# Designing a minibinder against a ribbon-helix-helix protein

One residue stands out on this target's surface: a tryptophan, the only one in the chain. It sits on a helix among isoleucines and leucines, and a tyrosine of the starting binder rests against it. Beside this greasy, helical ground lies a very different neighbour, an exposed strand whose backbone can pair with a strand from a partner. A binder here has to satisfy both.

The target is a ribbon-helix-helix protein, a CopG domain-containing protein from Methanomicrobia. Proteins of this family typically pair up through their strands to bind DNA.

Target sequence: MEKIVEIGLRESLLRDLDSIAIHFGVTKERWIKETIIKALRSEKARDKIMKVVSEEYMDGKIEFEDMIELIGIENAKKIRAVVGGAKRSFEEEGLHA

The binder is a 79-residue minibinder with one strand followed by four helices.

Starting binder sequence: SRIRRISVRFTEEEFRELRAAADRLLPDRSFSDEQAVLPALYIAAFINGYRGIARSLKEALPDFSDEEFRSALRRFVED

A model of the two together, with the target as the first chain:
Amino acid sequence: MEKIVEIGLRESLLRDLDSIAIHFGVTKERWIKETIIKALRSEKARDKIMKVVSEEYMDGKIEFEDMIELIGIENAKKIRAVVGGAKRSFEEEGLHA
Amino acid sequence: SRIRRISVRFTEEEFRELRAAADRLLPDRSFSDEQAVLPALYIAAFINGYRGIARSLKEALPDFSDEEFRSALRRFVED
């Protein structure tokens, strides 16, 4: 009927998970299961990953090569193009001044 | 730091979905039941903005390299 999986985690990580679980009013075990299943079934999960990566690249926290490792080269090229286009538009406006 | 074990409970359908996802995300690797949970937990933590937890998972699990976790994320996005 149910599948029980034993997993080993460091105590420091379990303490962080306890804090999250307390916030949501559930056990950490239930939080883990529900969060995994929601992510696997979410049609919006891809967009959330892309948004996080795009924001970090825009902020200069990661480089293009880091984006390739996280989301693949096709997606990394799309984000770089958008950021590059925004920077060129800003520079062109400054030149008119 | 010390490893502690916890028990996570899934329905049969939920676990079948999780096994299928692990196999798809890291196709060149065989998985124990425990090892099948870890890539999914990494992705779920990353998606929900628990970046510290995702980073800690990579550091806590010597059986999975940084490359394997990053590859799993990339395949999930490209899928």
């Amino acid at each position: 009927m149910e599948k029980i999986v034993e997993i080993g985690l460091r105590e420091s990580l379990l303490r962080d998970l306890d804090s999250i679980a307390i916030h949501f009013g559930v056990t950490k075990e239930r939080w883990i299961k529900e969060t995994i299943i929601k992510a696997l079934r979410s049609e919006k999960a891809r967009d959330k990953i892309m948004k996080v990566v795009s924001e970090e690249y825009m902020d200069g926290k990661i480089e293009f090569e880091d984006m390739i490792e996280l989301i693949g080269i096709e997606n990394a090229k799309k984000i770089r193009a958008v950021v590059g286009g925004a920077k060129r538009s800003f520079e062109e406006e400054g030149l008119h001044a | 730091s010390r490893i502690r074990r916890i028990s996570v409970r899934f329905t049969e359908e939920e676990f079948r979905e999780l096994r299928a996802a692990a196999d798809r995300l890291l196709p060149d690797r065989s998985f124990s039941d425990e090892q099948a949970v870890l890539p999914a937990l990494y992705i779920a933590a990353f998606i929900n903005g628990y970046r510290g937890i995702a980073r800690s998972l990579k550091e806590a699990l010597p059986d999975f390299s940084d490359e394997e976790f990053r590859s799993a994320l990339r395949r999930f996005v490209e899928d």

The tryptophan is target W31, and the tyrosine is binder Y50. Binder strand 1 pairs backbone to backbone with the target strand: R4 with target L9, I6 with target I7, V8 with target V5, F10 with target K3. Binder helix 2 covers target I32 and I36, while helices 3 and 4 reach target L13, I49 and E69. Charged pairs, such as binder E14 with target K33, ring the edges.

Every structure and every outcome below is computed, and none of it has been measured at the bench. Each candidate is built from the running best and compared with it.

## V77D

The swap is V77D, in binder helix 4 near the end of the chain. By the score, this candidate is level with the running best, which stays in place. V77 packs on target I49 and I71; D77 leaves both and packs on target R46 instead. Binder I47 also loses target A45, and binder R74 loses target I71 and G72. Aspartate's negative charge suits the positive R46, which may offset the lost greasy contact.

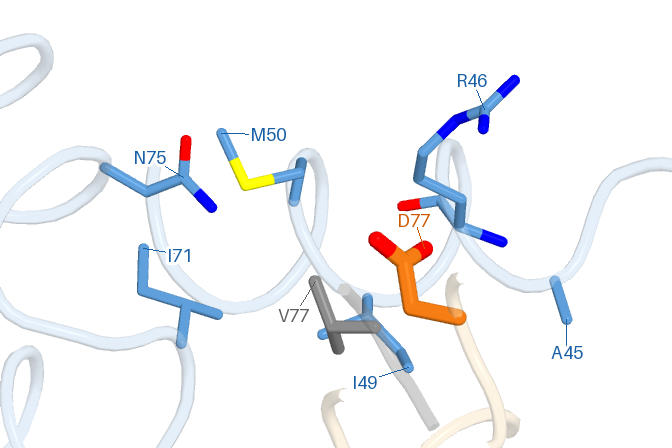
V77D, with the old side chain gray, the new one orange, and target residues A45, R46, I49, M50, I71 and N75 blue. The close-ups each come from a single predicted structure, whose polar contacts are dashed; the text goes by what most predictions agree on, which may be fewer bonds.

## E17D + L41I

Two swaps come together: E17D in binder helix 1 and L41I in binder helix 2. The candidate underperforms the running best in silico, so it is not carried forward. D17 keeps the salt bridge that E17 makes with target R41. L41 packs on target I32 and I36, whereas I41 holds I36 but trades I32 for target I7. Binder R5 also loses its hydrogen bond to the backbone of target E6. The lost I32 contact may matter, but the pair cannot say which swap is responsible.

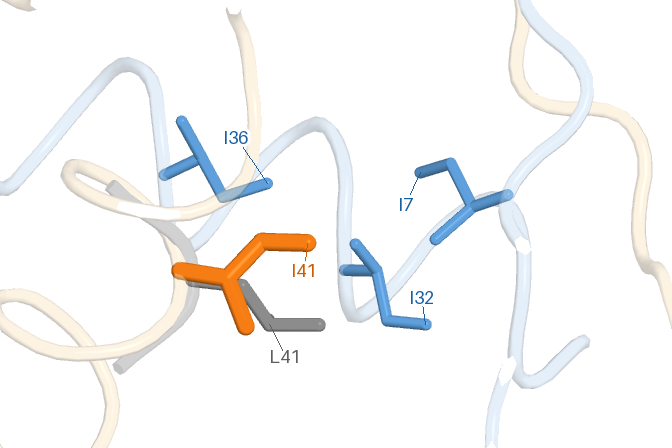
L41I beside target residues I7, I32 and I36.

## L41E + V77A

Position 41 changes again, now to glutamate, alongside V77A in helix 4. The modelled interaction gets much weaker, and the running best stays. E41 has no steady contact with the target, and neither does A77, so the packing on target I32 and I36 and on target I49 and I71 all disappears. The whole pose shifts too, with binder R2 and I6 losing contacts while V8 and R9 find new ones at target E29. A charged side chain is a poor match for the greasy patch around I32 and I36, a likely part of the trouble, though V77A is not tested separately.

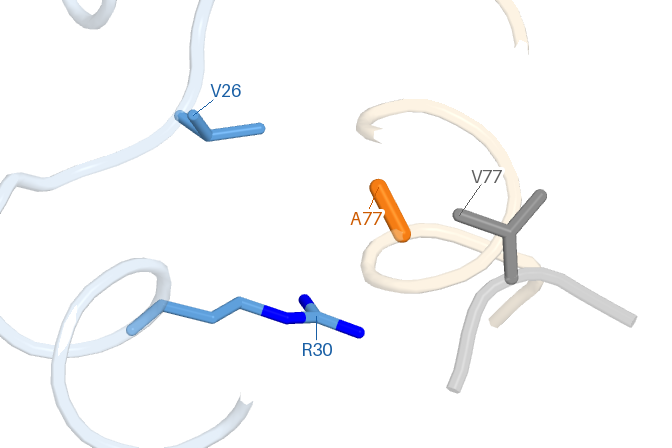
V77A near target residues V26 and R30, with the old binder laid onto the new pose.

## R4S

The swap is R4S, in binder strand 1. It brings no predicted change in binding, and the running best is kept. R4 packs on target E11 and L14 and forms a salt bridge with E11. S4 gives up the packing and the salt bridge but makes a hydrogen bond to E11, and the backbone pairing with target L9 survives. A small polar side chain can still satisfy the acid, which probably helps explain the tie.

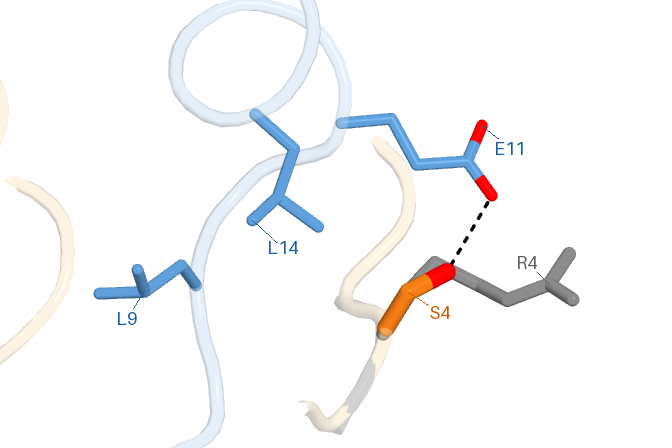
R4S beside target residues L9, E11 and L14.

## E34L + R51Y

One swap, E34L, is in binder helix 2; the other, R51Y, is in helix 3. Together they are predicted to diminish binding, and the running best stands. E34 packs on target I7 and hydrogen-bonds to the backbone of target G8, while L34 only grazes target V5 and E6. R51 has a salt bridge with target E56; Y51 still packs on E56 and adds target V52, but the charge pairing is gone. Binder R70 also loses its salt bridge with target E69. Leucine and tyrosine cannot replace the lost charges, a plausible reason for the drop, but the two swaps are not separated.

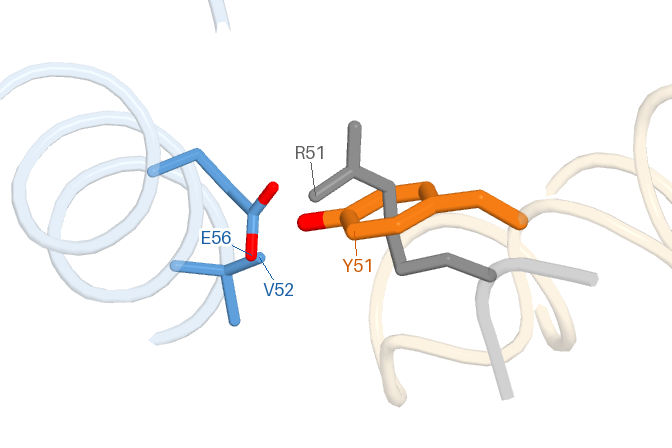
R51Y beside target residues V52 and E56.

## I3R + A60S

Here I3R sits in binder strand 1 and A60S in helix 3. The candidate matches the running best by the score and does not replace it. I3 packs on target G8, L9 and R10. R3 keeps L9 and R10 and adds a side-chain hydrogen bond to the backbone of G8. S60 packs on target R10 just as A60 does. The long arginine probably pays its way through that new hydrogen bond.

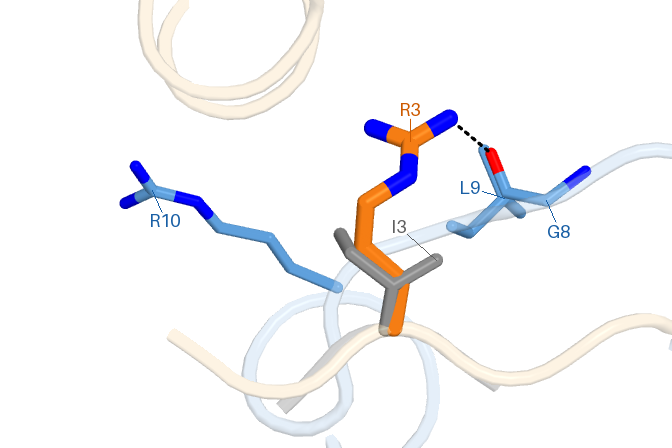
I3R beside target residues G8, L9 and R10.

## E78Q

The swap is E78Q, one residue from the binder's end. Predicted binding holds steady, and the running best remains. E78 touches target I71 and G72 only lightly, and Q78 has no steady contact at all. Elsewhere, binder E14 now packs on target K33, while binder R9 loses target E2 and R74 loses target G72. With so little contact at the start, removing the charge probably costs little.

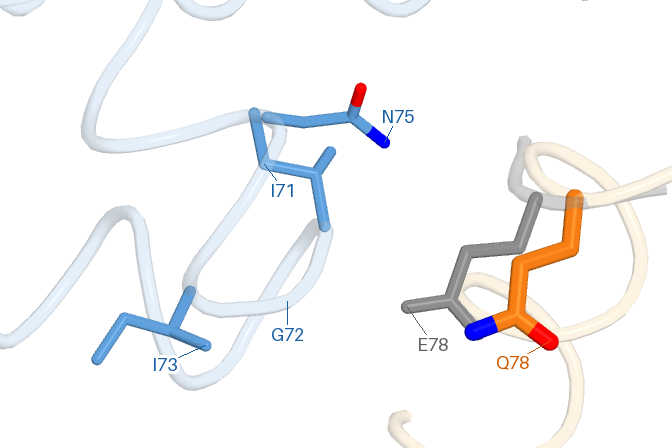
E78Q near target residues I71, G72, I73 and N75.

## I3T + T11K

Both swaps are in binder strand 1: I3T near its start and T11K at its end. Neither gain nor loss is predicted for the pair, and the running best is unchanged. T3 keeps the packing on target G8 and L9 but drops R10. T11 lightly touches target M1 and E2, and K11 keeps only the light touch on M1. Binder R2 gains a salt bridge with target E11. Threonine still covers much of what isoleucine covered, which may be why the loss of R10 goes unnoticed.

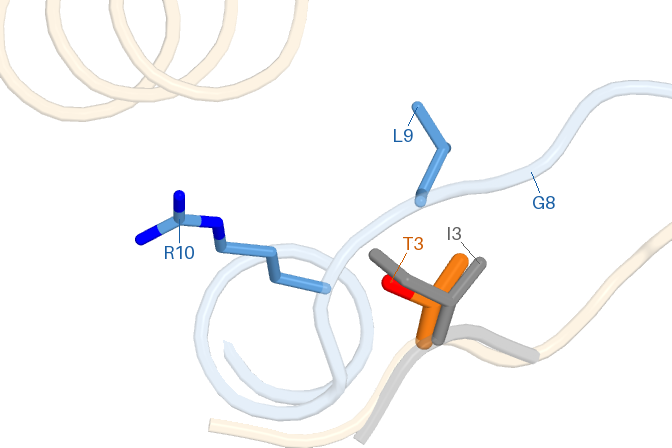
I3T beside target residues G8, L9 and R10.

## S56A

The swap is S56A, in binder helix 3. The score barely separates this candidate from the running best, which is kept. Serine and alanine alike make only a light contact with target L13, and no other contact changes. The two side chains are close in size, so the tie is unsurprising.

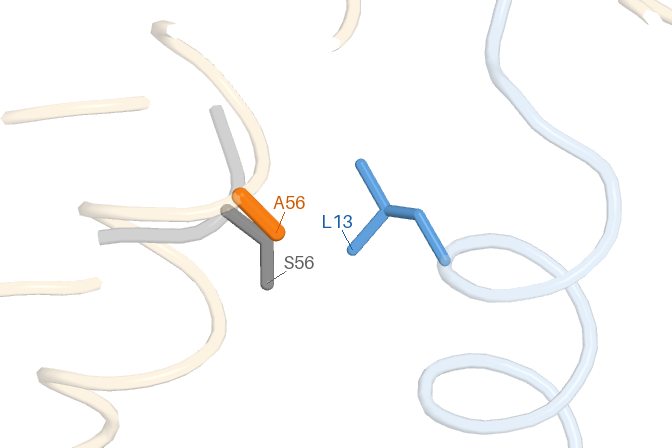
S56A beside target residue L13.

## F10D + L41M

F10D falls in binder strand 1, and L41M in helix 2. The candidate is far inferior by the score, and the running best holds. The model no longer places this binder on the target with any confidence, so there are no new contacts to read. What is at stake is clear from the old ones: F10 packs on target V5, K33 and I37 and pairs through its backbone with target K3, while L41 packs on target I32 and I36. Aspartate cannot supply phenylalanine's greasy bulk, a likely contributor, but L41M may share the blame.

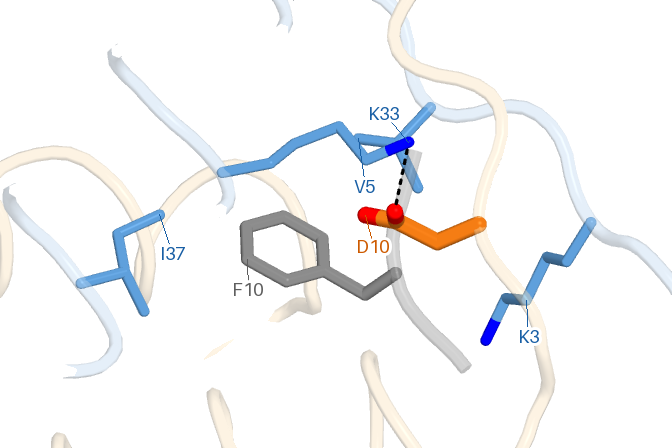
F10D at target residues K3, V5, K33 and I37.

## V8R

The swap is V8R, in the middle of binder strand 1. The modelled interaction gets weaker, so the running best stays. V8 pairs through its backbone with target V5 and packs on target I7, I32 and K33. R8 keeps the pairing and the I7 contact but loses I32 and K33. Arginine brings positive charge towards the positive K33, which may well be what costs it.

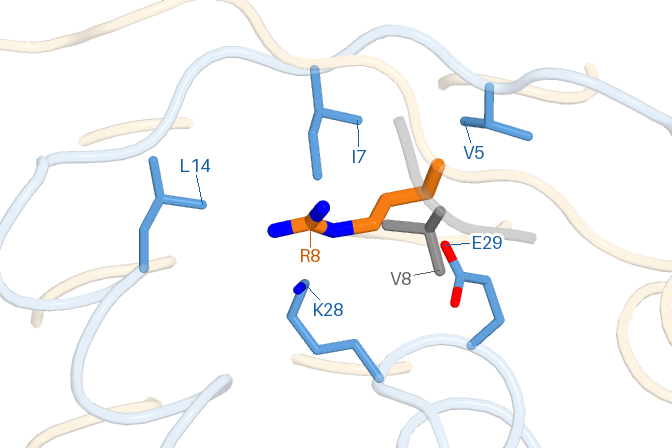
V8R near target residues V5, I7, L14, K28 and E29, with the old binder laid onto the new pose.

## L41F + D79S

L41F is in binder helix 2, and D79S is the binder's last residue. This candidate outperforms the running best in silico and replaces it. F41 holds target I32 and I36, as L41 does, and also reaches target L17. D79 has no steady contact, whereas S79 hydrogen-bonds to target R46. Binder R9 loses target E2. The larger aromatic ring fills more of the greasy patch, a reasonable explanation, but S79 gains a contact too and the credit cannot be divided.

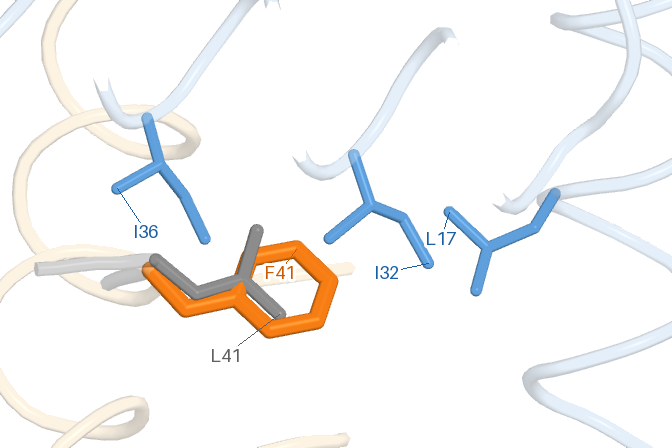
L41F beside target residues L17, I32 and I36.

## T11S

The swap is T11S, at the end of binder strand 1, now made on a running best that carries F41 and S79. It ranks about even, and the running best does not change. T11 lightly touches target M1; S11 lightly touches M1 and E2. Binder R9 packs on E2 again. Both side chains are small and polar, which fits the lack of effect.

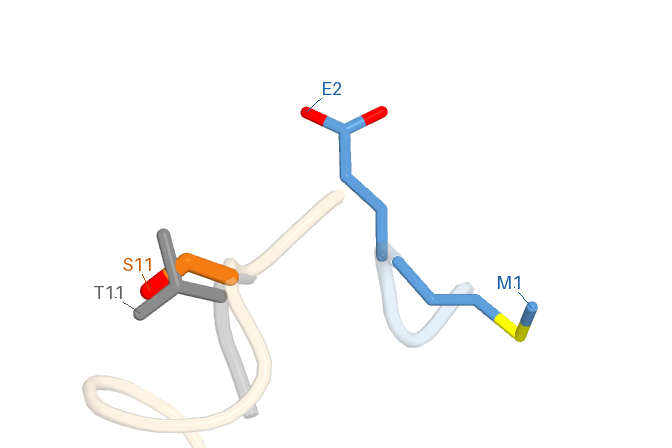
T11S beside target residues M1 and E2.

## E17D

E17D, in binder helix 1, now appears alone. Predicted binding is essentially unaltered, and the running best remains. Both side chains form the salt bridge with target R41, and binder L18 gains packing on target L40. The negative charge is preserved, which probably matters more than the slightly shorter side chain. The result also shifts suspicion for the earlier paired loss towards L41I, although the background has since changed.

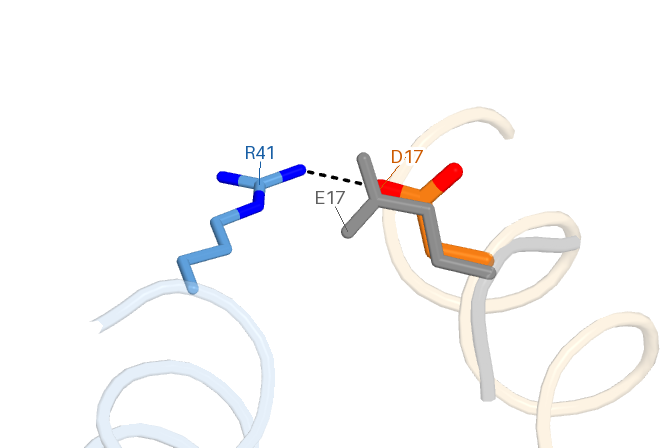
E17D beside target residue R41.

## E13K

The swap is E13K, in binder helix 1. The candidate ties with the running best, which is retained. E13 makes a light contact with target R41, and K13 makes none that is steady. Binder R9 regains packing on target E2. Lysine shares R41's positive charge and should not favour it, but the original contact is so slight that there is probably little to lose.

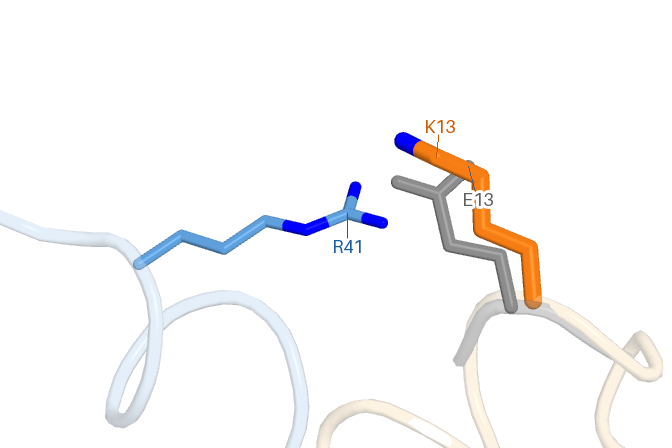
E13K near target residue R41.

## E34Q + A40F

Both swaps are in binder helix 2: E34Q and A40F. They are predicted to diminish binding severely, and the running best stays. Q34 loses both the packing on target I7 and the hydrogen bond to the backbone of target G8. A40 packs on target L40, while F40 packs on target G8 and L9 instead. Binder R2 loses target E11, and R5 loses its hydrogen bond to the backbone of target E6. Phenylalanine is far larger than alanine and may disturb the fit, but the contacts do not separate its effect from that of E34Q.

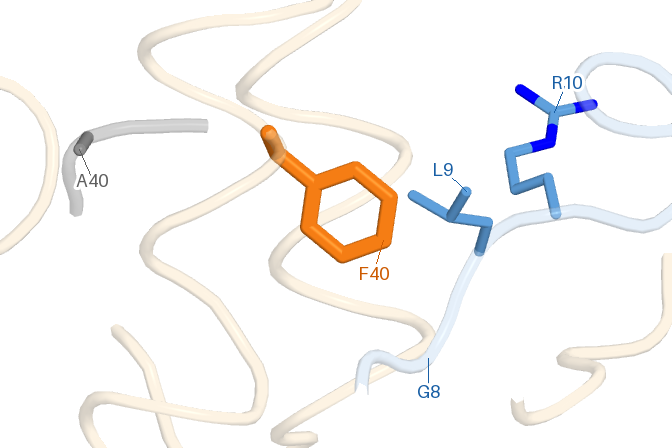
A40F near target residues G8, L9 and R10, with the old binder laid onto the new pose.

## I47A

The swap is I47A, in binder helix 2. It is predicted to boost binding, and the candidate becomes the running best. I47 packs on target A39, A45, K48 and I49; A47 keeps only I49. Elsewhere, binder A21 gains target L40, and binder R51 packs on target V52 and E56. Fewer contacts at the site itself do not explain a gain, though a smaller side chain may ease crowding there. This swap stands alone, so the improvement belongs to it.

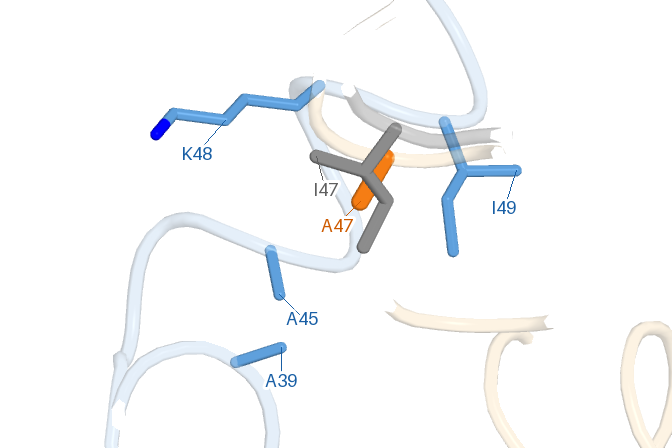
I47A beside target residues A39, A45, K48 and I49.

## A47I + S79A

A47I restores the isoleucine in binder helix 2, and S79A alters the last residue. The modelled interaction gets much weaker, and the running best is kept. I47 recovers target A39 and A45 alongside I49. S79 hydrogen-bonds to target R46 through both its backbone and its side chain, and A79 has no steady contact. Binder S7 loses its hydrogen bond to target E6, and F46 loses target I49. Returning to I47 alone would recreate the previous running best, which trailed by less, so losing S79 probably adds to the damage.

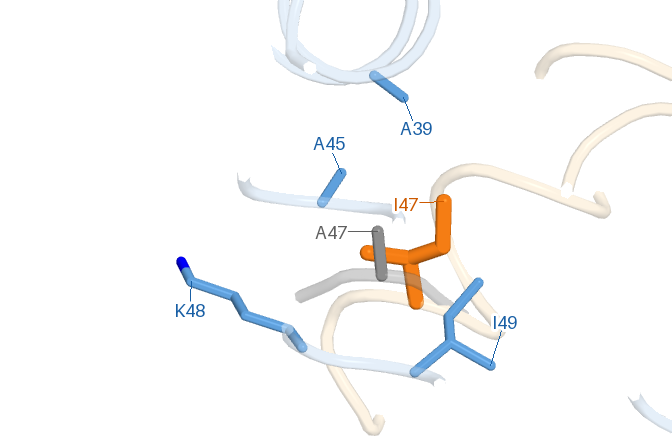
A47I beside target residues A39, A45, K48 and I49.

## The final design

The overall best is the candidate that introduced I47A. It carries three changes from the start, L41F, D79S and I47A, and is far superior to the starting design by the score.

Final binder sequence: SRIRRISVRFTEEEFRELRAAADRLLPDRSFSDEQAVLPAFYIAAFANGYRGIARSLKEALPDFSDEEFRSALRRFVES

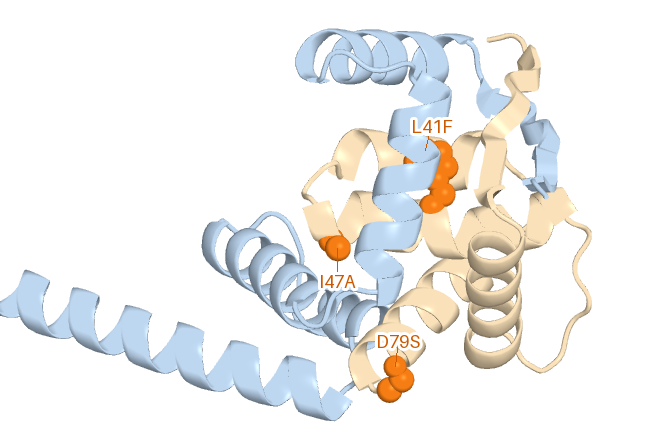
The whole final complex, with the target pale blue, the binder pale orange, and the side chains that differ from the start shown as orange spheres.

## What this target wants from a binder

The predictions favor a binder strand that pairs with the target strand and presents greasy side chains where it meets the helices. V8 is the clearest case, since arginine there is worse on its own. F10 looks important, but its only replacement came with a second swap. Positions 3, 4 and 11 are forgiving: the polar or charged substitutes tried there all tie, some of them in pairs.

In helix 2, position 41 faces target I32 and I36 and appears to want a large greasy side chain. Phenylalanine appears in a winning pair, while isoleucine, glutamate and methionine all appear in losing ones, so the preference is suggestive only. Position 47 favors small alanine over isoleucine. Alanine at 40 and glutamate at 34 are sensible to keep, although their replacements were never tested singly.

Around the rim, matching charge is the guide. An acid at 17 answers target R41, and either length serves. R51 answers target E56, though its one replacement came in a pair. Serine at 79 reaches target R46 and seems worth keeping, with the same caution. V77, near the edge, tolerates aspartate.

What to avoid, on these predictions, is positive charge at position 8 and extra bulk at 47, and probably a charged side chain at 41. The contact count alone is a poor guide: I47A touches less of the target at its own site and still comes out ahead.